Swapping side chains on a minibinder

The target is an AraC effector-binding domain-containing protein from Bacillales.

Target sequence: MPEVKQLSELKLVGIRVLCPGEQYVIEIPKASKVLSERMDEIANVVNPSLQLGAFVVEHSSNEEDGYWVCVEVSEYEEIPKDMFALTIPAQMYAVLRHRGANVEIKQAYNELHQWIEVNGYQRLANKWHLEAFHECADPANIDVELMDTVAFEV

Starting binder: MTREEKVDRLLNWIEKAPGSALYAAFRRMRKEKLPKLAEGAWDLAELFAKNDYTEEEKRKKVEELVDSL

The predicted pose of the binder on its target:
Amino acid sequence: MPEVKQLSELKLVGIRVLCPGEQYVIEIPKASKVLSERMDEIANVVNPSLQLGAFVVEHSSNEEDGYWVCVEVSEYEEIPKDMFALTIPAQMYAVLRHRGANVEIKQAYNELHQWIEVNGYQRLANKWHLEAFHECADPANIDVELMDTVAFEV
Amino acid sequence: MTREEKVDRLLNWIEKAPGSALYAAFRRMRKEKLPKLAEGAWDLAELFAKNDYTEEEKRKKVEELVDSL
């Protein structure tokens, strides 16, 4: 059952993946593995077991293009070589937690999008969206929060 | 890119998509103006997850998708 959450500003440190879409299936897991291996280089990590995917669905600038594989930090310090800081403003999200097969995520997003529309929200495709991965090693049994950025529809 | 190269890359995408990356790839391919390819590839990923096809059977289905584009 989807729910709406207001989150404060998020400070993220991570690795930007930008490549042709068909290569995401190789490059995103590679970035996630590098992030995990280099986690001790990042100061002030809030939860090292929770990786976040961050992206803008309809980006308006080259700087917003790609998929960031990140962790939240409570404060920025030195950013490790070849990593980036990404600050996401305080935003409201419609959140659906999916526990199941990876190939079911498209259906989960369809359910979330329909819920958003029916409940009087507007999905903000030009703002940062999140995917919070609690578990993703087994494609048949993932645990991910799909977090679409929303506003009240006028 | 040759037909065989397209088939090989797409089959690799469908079979090796880890949990975090499959939908991100789908979303980006639609943005790249490849919506029929992205939808077809997703349908095959679902089909392969539900069925015990041989490698030859999987390859043939991917070839059919590529040829339909």

Every structure and every change in binding described here is a computed prediction, not a measurement.

Suppose someone swaps in L22M/E39R. Would that be an upgrade for binding?

Prediction: No, a large downgrade. The binder's Leu22, in helix 2, rests against the target's Asn102 and Val103, while Glu39, in helix 3, forms a salt bridge with target Lys106. The variant has no reliable bound structure. Arginine may repel that lysine, though methionine could share the blame. The starting binder remains the working design.

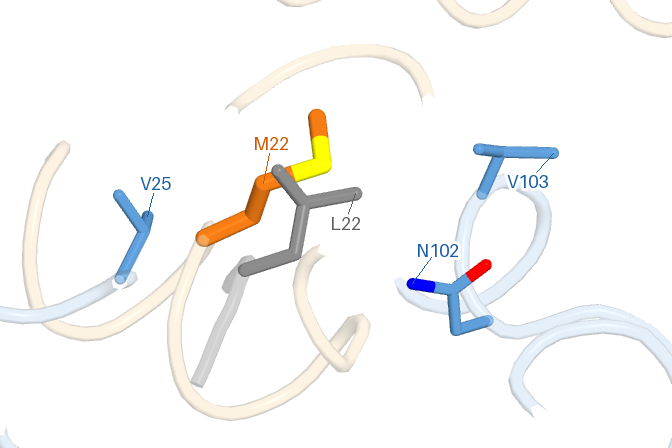
L22M near target Val25, Asn102 and Val103, with the old side chain gray, the new one orange and target residues blue. Here and below, any dashes link polar atoms that lie close in one sampled model; the text counts only contacts that most of the models share.

If we introduce N12Q/R27F, should we expect the binder to improve?

Prediction: No, expect a decline. In helix 1, Gln12 leans on target Ile26, which asparagine only grazed. In helix 2, Phe27 meets target Val57 but gives up arginine's contact with Phe55 and salt bridge to Glu131. The binder's Arg9 and Trp13 also let go of target Glu22. The new packing apparently cannot cover these losses, and both swaps are dropped.

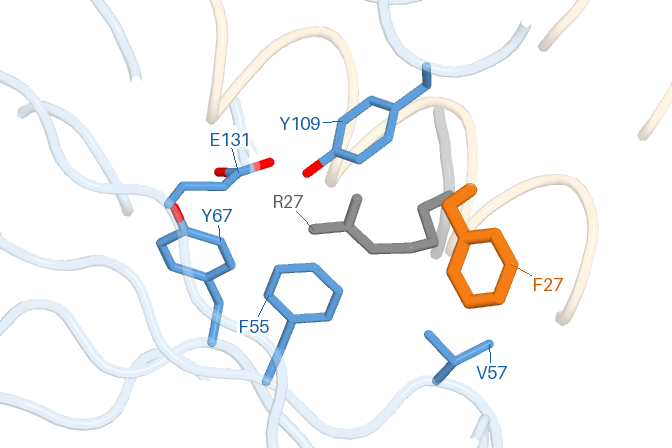
R27F with target Phe55, Val57 and Glu131.

Is G19K/K31W expected to be affinity-enhancing or affinity-reducing?

Prediction: Strongly reducing, with no convincing complex to inspect. The binder's Gly19 sits in a loop skimming target Asn102, Ile105, Cys136 and Ile142, where lysine may not fit. In helix 2, tryptophan removes the amine with which Lys31 bonds to the target's Val57 backbone and Asp65. Neither swap stays.

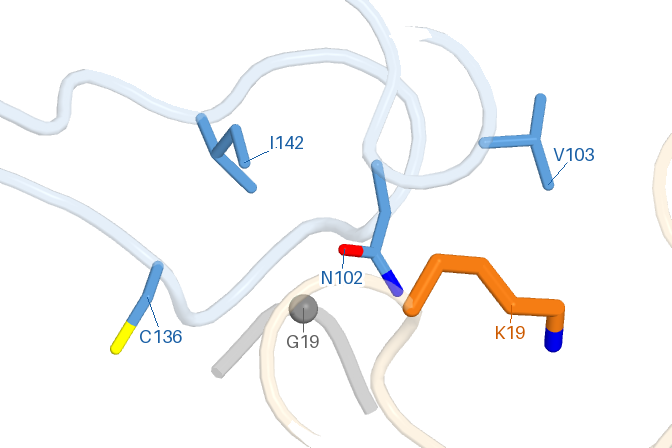
G19K, laid onto the earlier design's pose, near target Asn102, Cys136 and Ile142.

What does E32Y/E46D do to the binder's affinity for the target?

Prediction: Lowers it sharply, leaving the binding arrangement uncertain. The binder's Glu32, in helix 2, lies against target Pro20 and hydrogen-bonds to the Gly21 backbone, a grip that a bulky tyrosine may not reproduce. In helix 3, aspartate may fall short of target Val103, which Glu46 touches. The working design is unchanged.

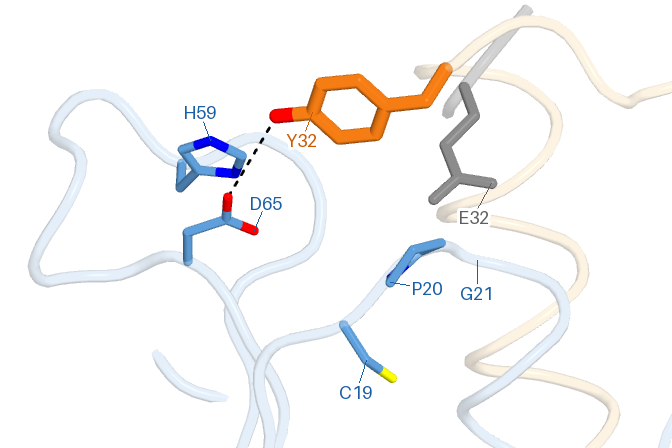
E32Y beside target Cys19, Pro20 and Gly21.

Claim: the A24Q/W42Y variant and the working design bind the target about equally. True or false?

Prediction: False; the variant binds far better. In helix 2, the binder's Ala24 touches only target Tyr67. Glutamine also reaches the target's Tyr24, Ile28 and Phe55 and hydrogen-bonds to Glu131, seemingly filling a hollow that suits a long side chain with a polar tip. In helix 3, Tyr42 keeps tryptophan's packing on target Val103 and Lys106 and its bond to the Val103 backbone, and adds one to the Lys106 backbone.

The binder's Gly19 and Ser20 gain hydrogen bonds to target Cys136 and Glu131, respectively, while Arg27 loses its salt bridge. Credit belongs to the pair, and this variant becomes the working design.

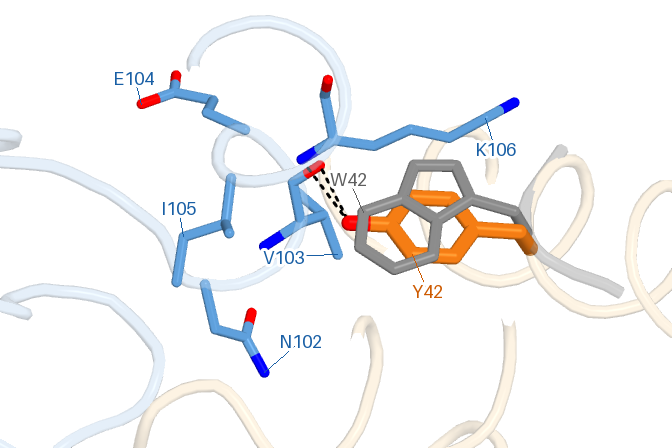
W42Y with target Val103 and Lys106.

How, does Y23Q/R28A fare against the working design?

Prediction: It fares far worse, and no dependable pose emerges. Both swaps shrink well-connected residues in helix 2. The binder's Tyr23 covers target Ile105, Lys106 and Tyr109. Its Arg28 lies along target Gly21 and Tyr24 and bonds to Asp65 and the Cys19 backbone. Losing either the ring or the charge could be costly, and both original residues stay.

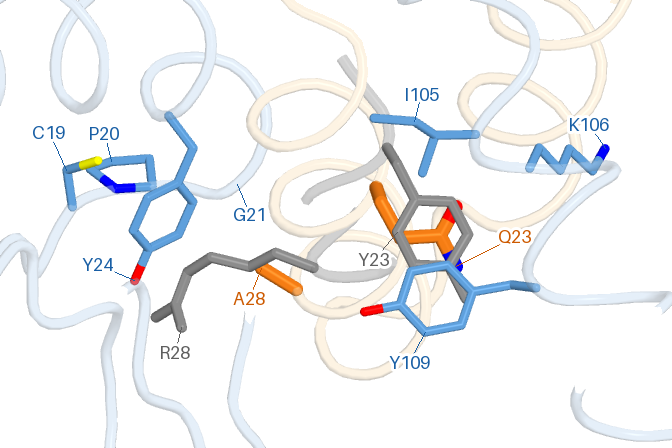
Y23Q/R28A with target Cys19, Gly21, Tyr24, Ile105, Lys106 and Tyr109.

Suppose we swap in A25F/E32D. Is that an upgrade?

Prediction: No, a steep downgrade, without a trustworthy complex. The binder's Ala25, in helix 2, just brushes target Gly21, Tyr24 and Val25, perhaps leaving no room for a ring. Asp32 keeps glutamate's charge but may be too short to reach the target's Gly21 backbone. This step is discarded.

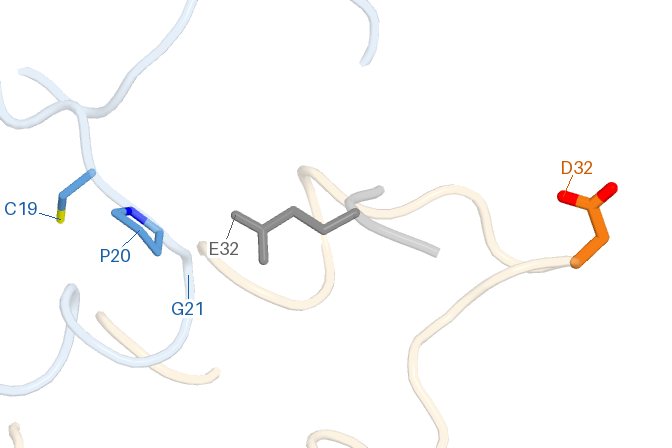
E32D, laid onto the earlier design's pose, beside target Cys19, Pro20 and Gly21.

With P18T/E39D, should we expect improvement?

Prediction: Yes, improvement expected. In the binder's loop, Pro18 sits against target Pro29 and Ala137, which threonine touches only lightly. In helix 3, the shorter Asp39 loses the salt bridge to target Lys106, so that bridge looks dispensable. The contacts do not explain the gain. Both swaps join the working design.

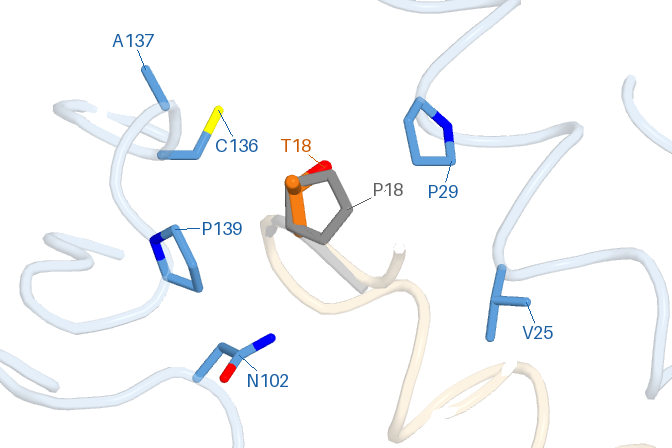
P18T near target Pro29, Asn102, Cys136 and Ala137.

Should Q24D/F26L enhance affinity or reduce it?

Prediction: It should reduce it greatly, and the variant finds no clear place on the target. Aspartate shortens the binder's residue 24 and brings a negative charge toward target Glu131, probably spoiling both packing and hydrogen bonding. Leucine removes the helix 2 ring that Phe26 lays against target Lys106. Neither is kept.

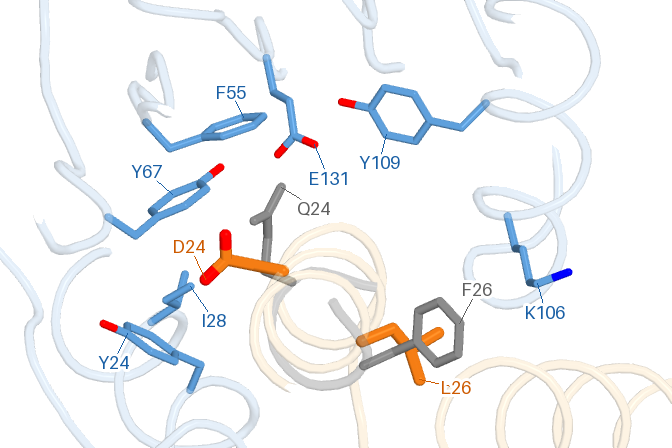
Q24D/F26L with target Tyr24, Ile28, Phe55, Tyr67, Lys106 and Glu131.

What does A17W/Y42L do to affinity?

Prediction: Lowers it heavily, with no credible bound arrangement. The binder's Ala17 tucks its loop against target Val25, where tryptophan may be too large. Leu42 lacks the hydroxyl that lets tyrosine bond to the target's Val103 and Lys106 backbone. The working design stands.

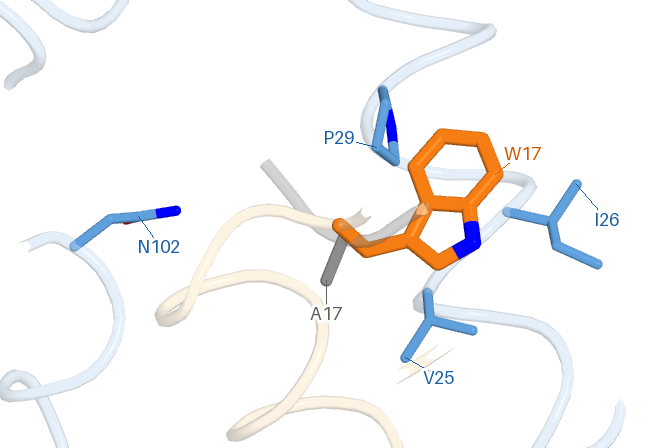
A17W near target Val25, Ile26, Pro29 and Asn102.

Claim: W13M/F26Y binds about as well as the working design. True or false?

Prediction: False; it binds better. In helix 1, Met13 retains tryptophan's packing against target Glu22 and Val25, though not its bond to the Glu22 backbone. Tyr26 rests on target Lys106 as phenylalanine did. The additions come at the binder's Thr18, which settles against target Pro29 and hydrogen-bonds to the backbone of Cys136 and Ala137. The benefit may therefore be indirect, through a better-seated loop. Both swaps carry forward.

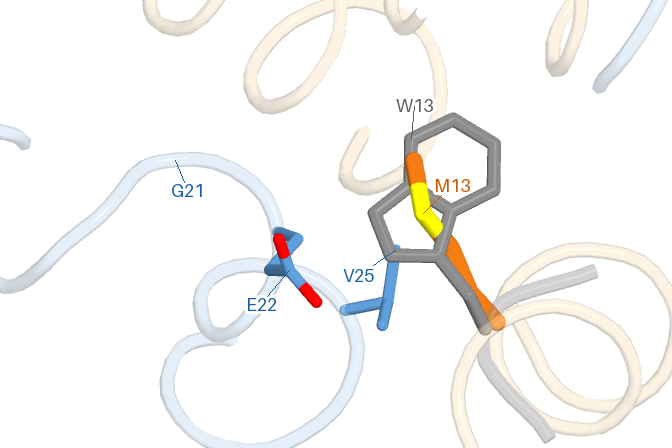
W13M with target Gly21, Glu22 and Val25.

How does R28M/E32F fare compared with the working design?

Prediction: It fares much worse. The binder's Met28 still touches target Tyr24 but cannot make arginine's bonds to Asp65 and the Cys19 backbone. Phe32 has no lasting target contact, and Gln24 slips off target Tyr24 and Phe55. This patch seems to need polar partners more than greasy bulk, and the swaps are set aside.

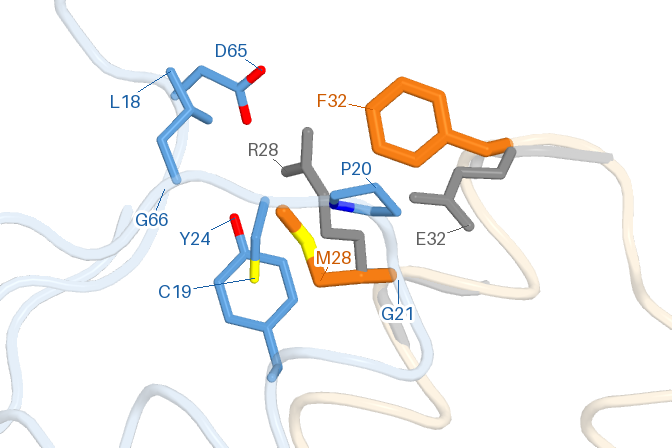
R28M/E32F with target Cys19, Pro20, Gly21, Tyr24 and Asp65.

Suppose someone tries A17N/L22I. Would binding get an upgrade?

Prediction: No, a downgrade. The binder's Asn17 keeps alanine's contact with target Val25 and also bonds to Asn102, while Ile22 presses on Val25, which leucine by now only skims. However, Thr18 loses target Pro29 and its bonds to Cys136 and Ala137. That shift in the loop may outweigh the gains, and neither swap is retained.

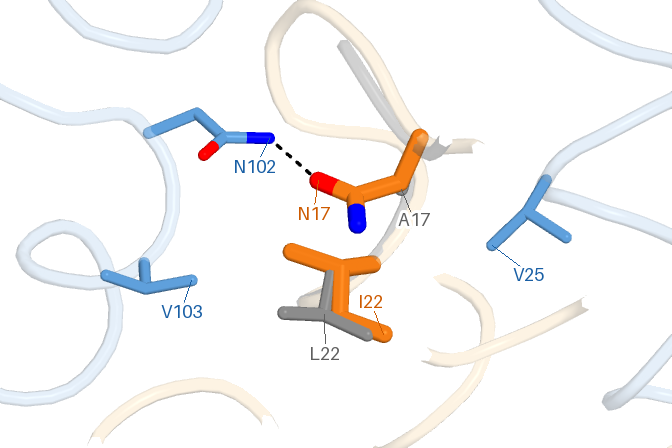
A17N/L22I with target Val25, Asn102 and Val103.

If we introduce L37N/Y42R, should the binder improve?

Prediction: No, expect a large decline. In helix 3, Leu37 hardly reaches target Glu22, and asparagine makes no stable contact. Arg42 gives up tyrosine's hydrogen bonds and its hold on target Val103, and puts a positive charge beside Lys106, making it the likelier culprit. The binder's Thr18 also loses its bonds. The working design stays as it is.

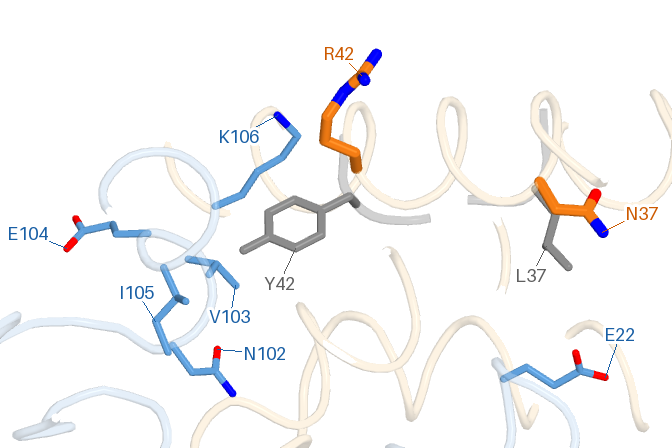
L37N/Y42R with target Glu22, Val103 and Lys106.

Is Q24A/K31L expected to be enhancing or reducing?

Prediction: Reducing. Back as alanine, the binder's residue 24 touches only target Tyr67, and Leu31 cannot make lysine's bond to the target's Val57 backbone. Arg27 regains its salt bridge to target Glu131, but Thr18 again loses its bonds. This supports a role for Gln24 without isolating it, and the step is not kept.

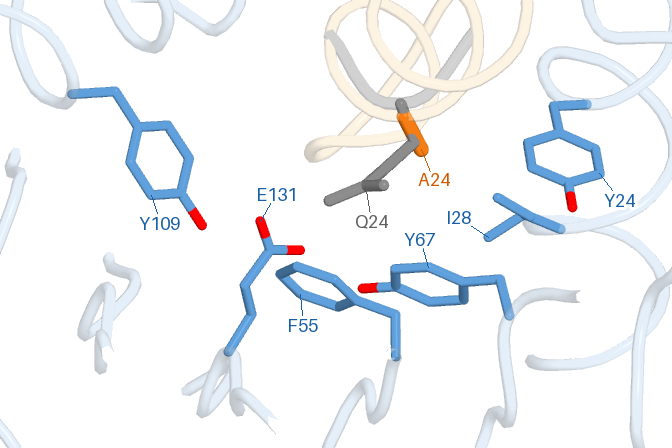
Q24A with target Tyr24, Ile28, Phe55, Tyr67 and Glu131.

What does T18L/R28Y do to the binder's affinity?

Prediction: Lowers it substantially. The binder's Leu18 touches target Pro29 and Pro139 but has no hydroxyl for the Cys136 and Ala137 backbone, and neighboring Gly19 loses its bond to Cys136. Tyr28 hydrogen-bonds to target Asp65 and the Gly66 backbone, but forfeits arginine's salt bridge and Cys19 bond. Gln24 loses some packing too. The new bonds appear to be poor substitutes, and both swaps are dropped.

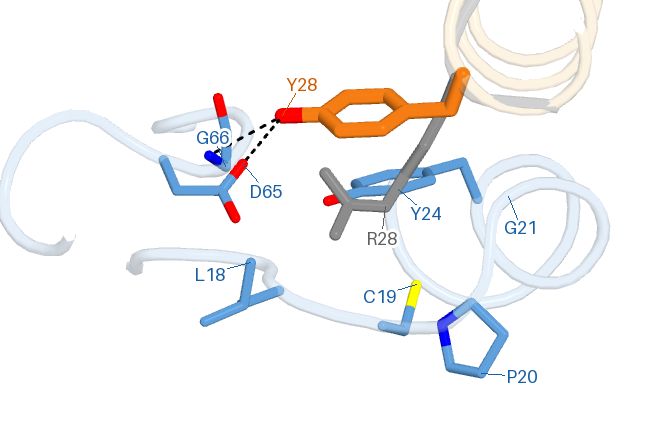
R28Y with target Cys19, Gly21, Tyr24, Asp65 and Gly66.

The best design overall carries W13M/P18T/A24Q/F26Y/E39D/W42Y. It has a confidently modelled interface and is predicted to bind far better than the start.

Final binder: MTREEKVDRLLNMIEKATGSALYQAYRRMRKEKLPKLADGAYDLAELFAKNDYTEEEKRKKVEELVDSL

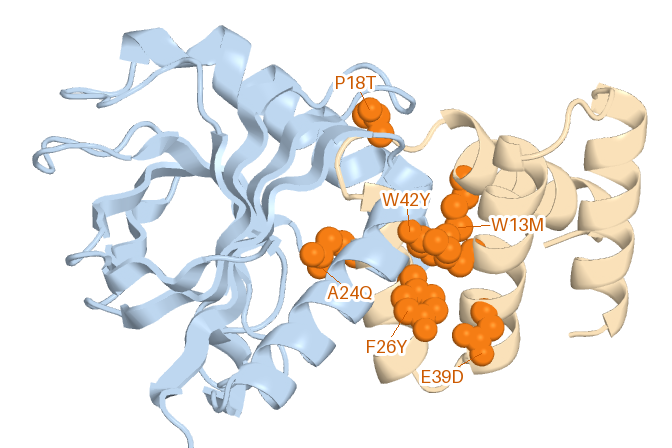
The final complex, with the target pale blue, the binder pale orange and side chains that differ from the start as orange spheres.

So what does this target want? Swaps always came in pairs, so preferences at single positions are inferences. The predictions favor a binder whose helix 2 carries much of the interface: a long, neutral, polar Gln24 reaching target Glu131, rings at 23 and 26 against target Lys106, Arg28 pairing with target Asp65, and Lys31 and Glu32 bonding to the target's backbone. In helix 3, they favor Tyr42, which both packs and hydrogen-bonds at target Val103 and Lys106. In the loop, they favor small residues at 17 and 19 around a threonine that bonds to target Cys136 and Ala137, while methionine at 13 is enough to cover target Val25.

The predictions argue against bulk at binder positions 17, 19 and 25, positive charge near target Lys106, a short acid at 24 or 32, and trading the polar tips at 27, 28, 31 and 32 for hydrophobic or aromatic side chains.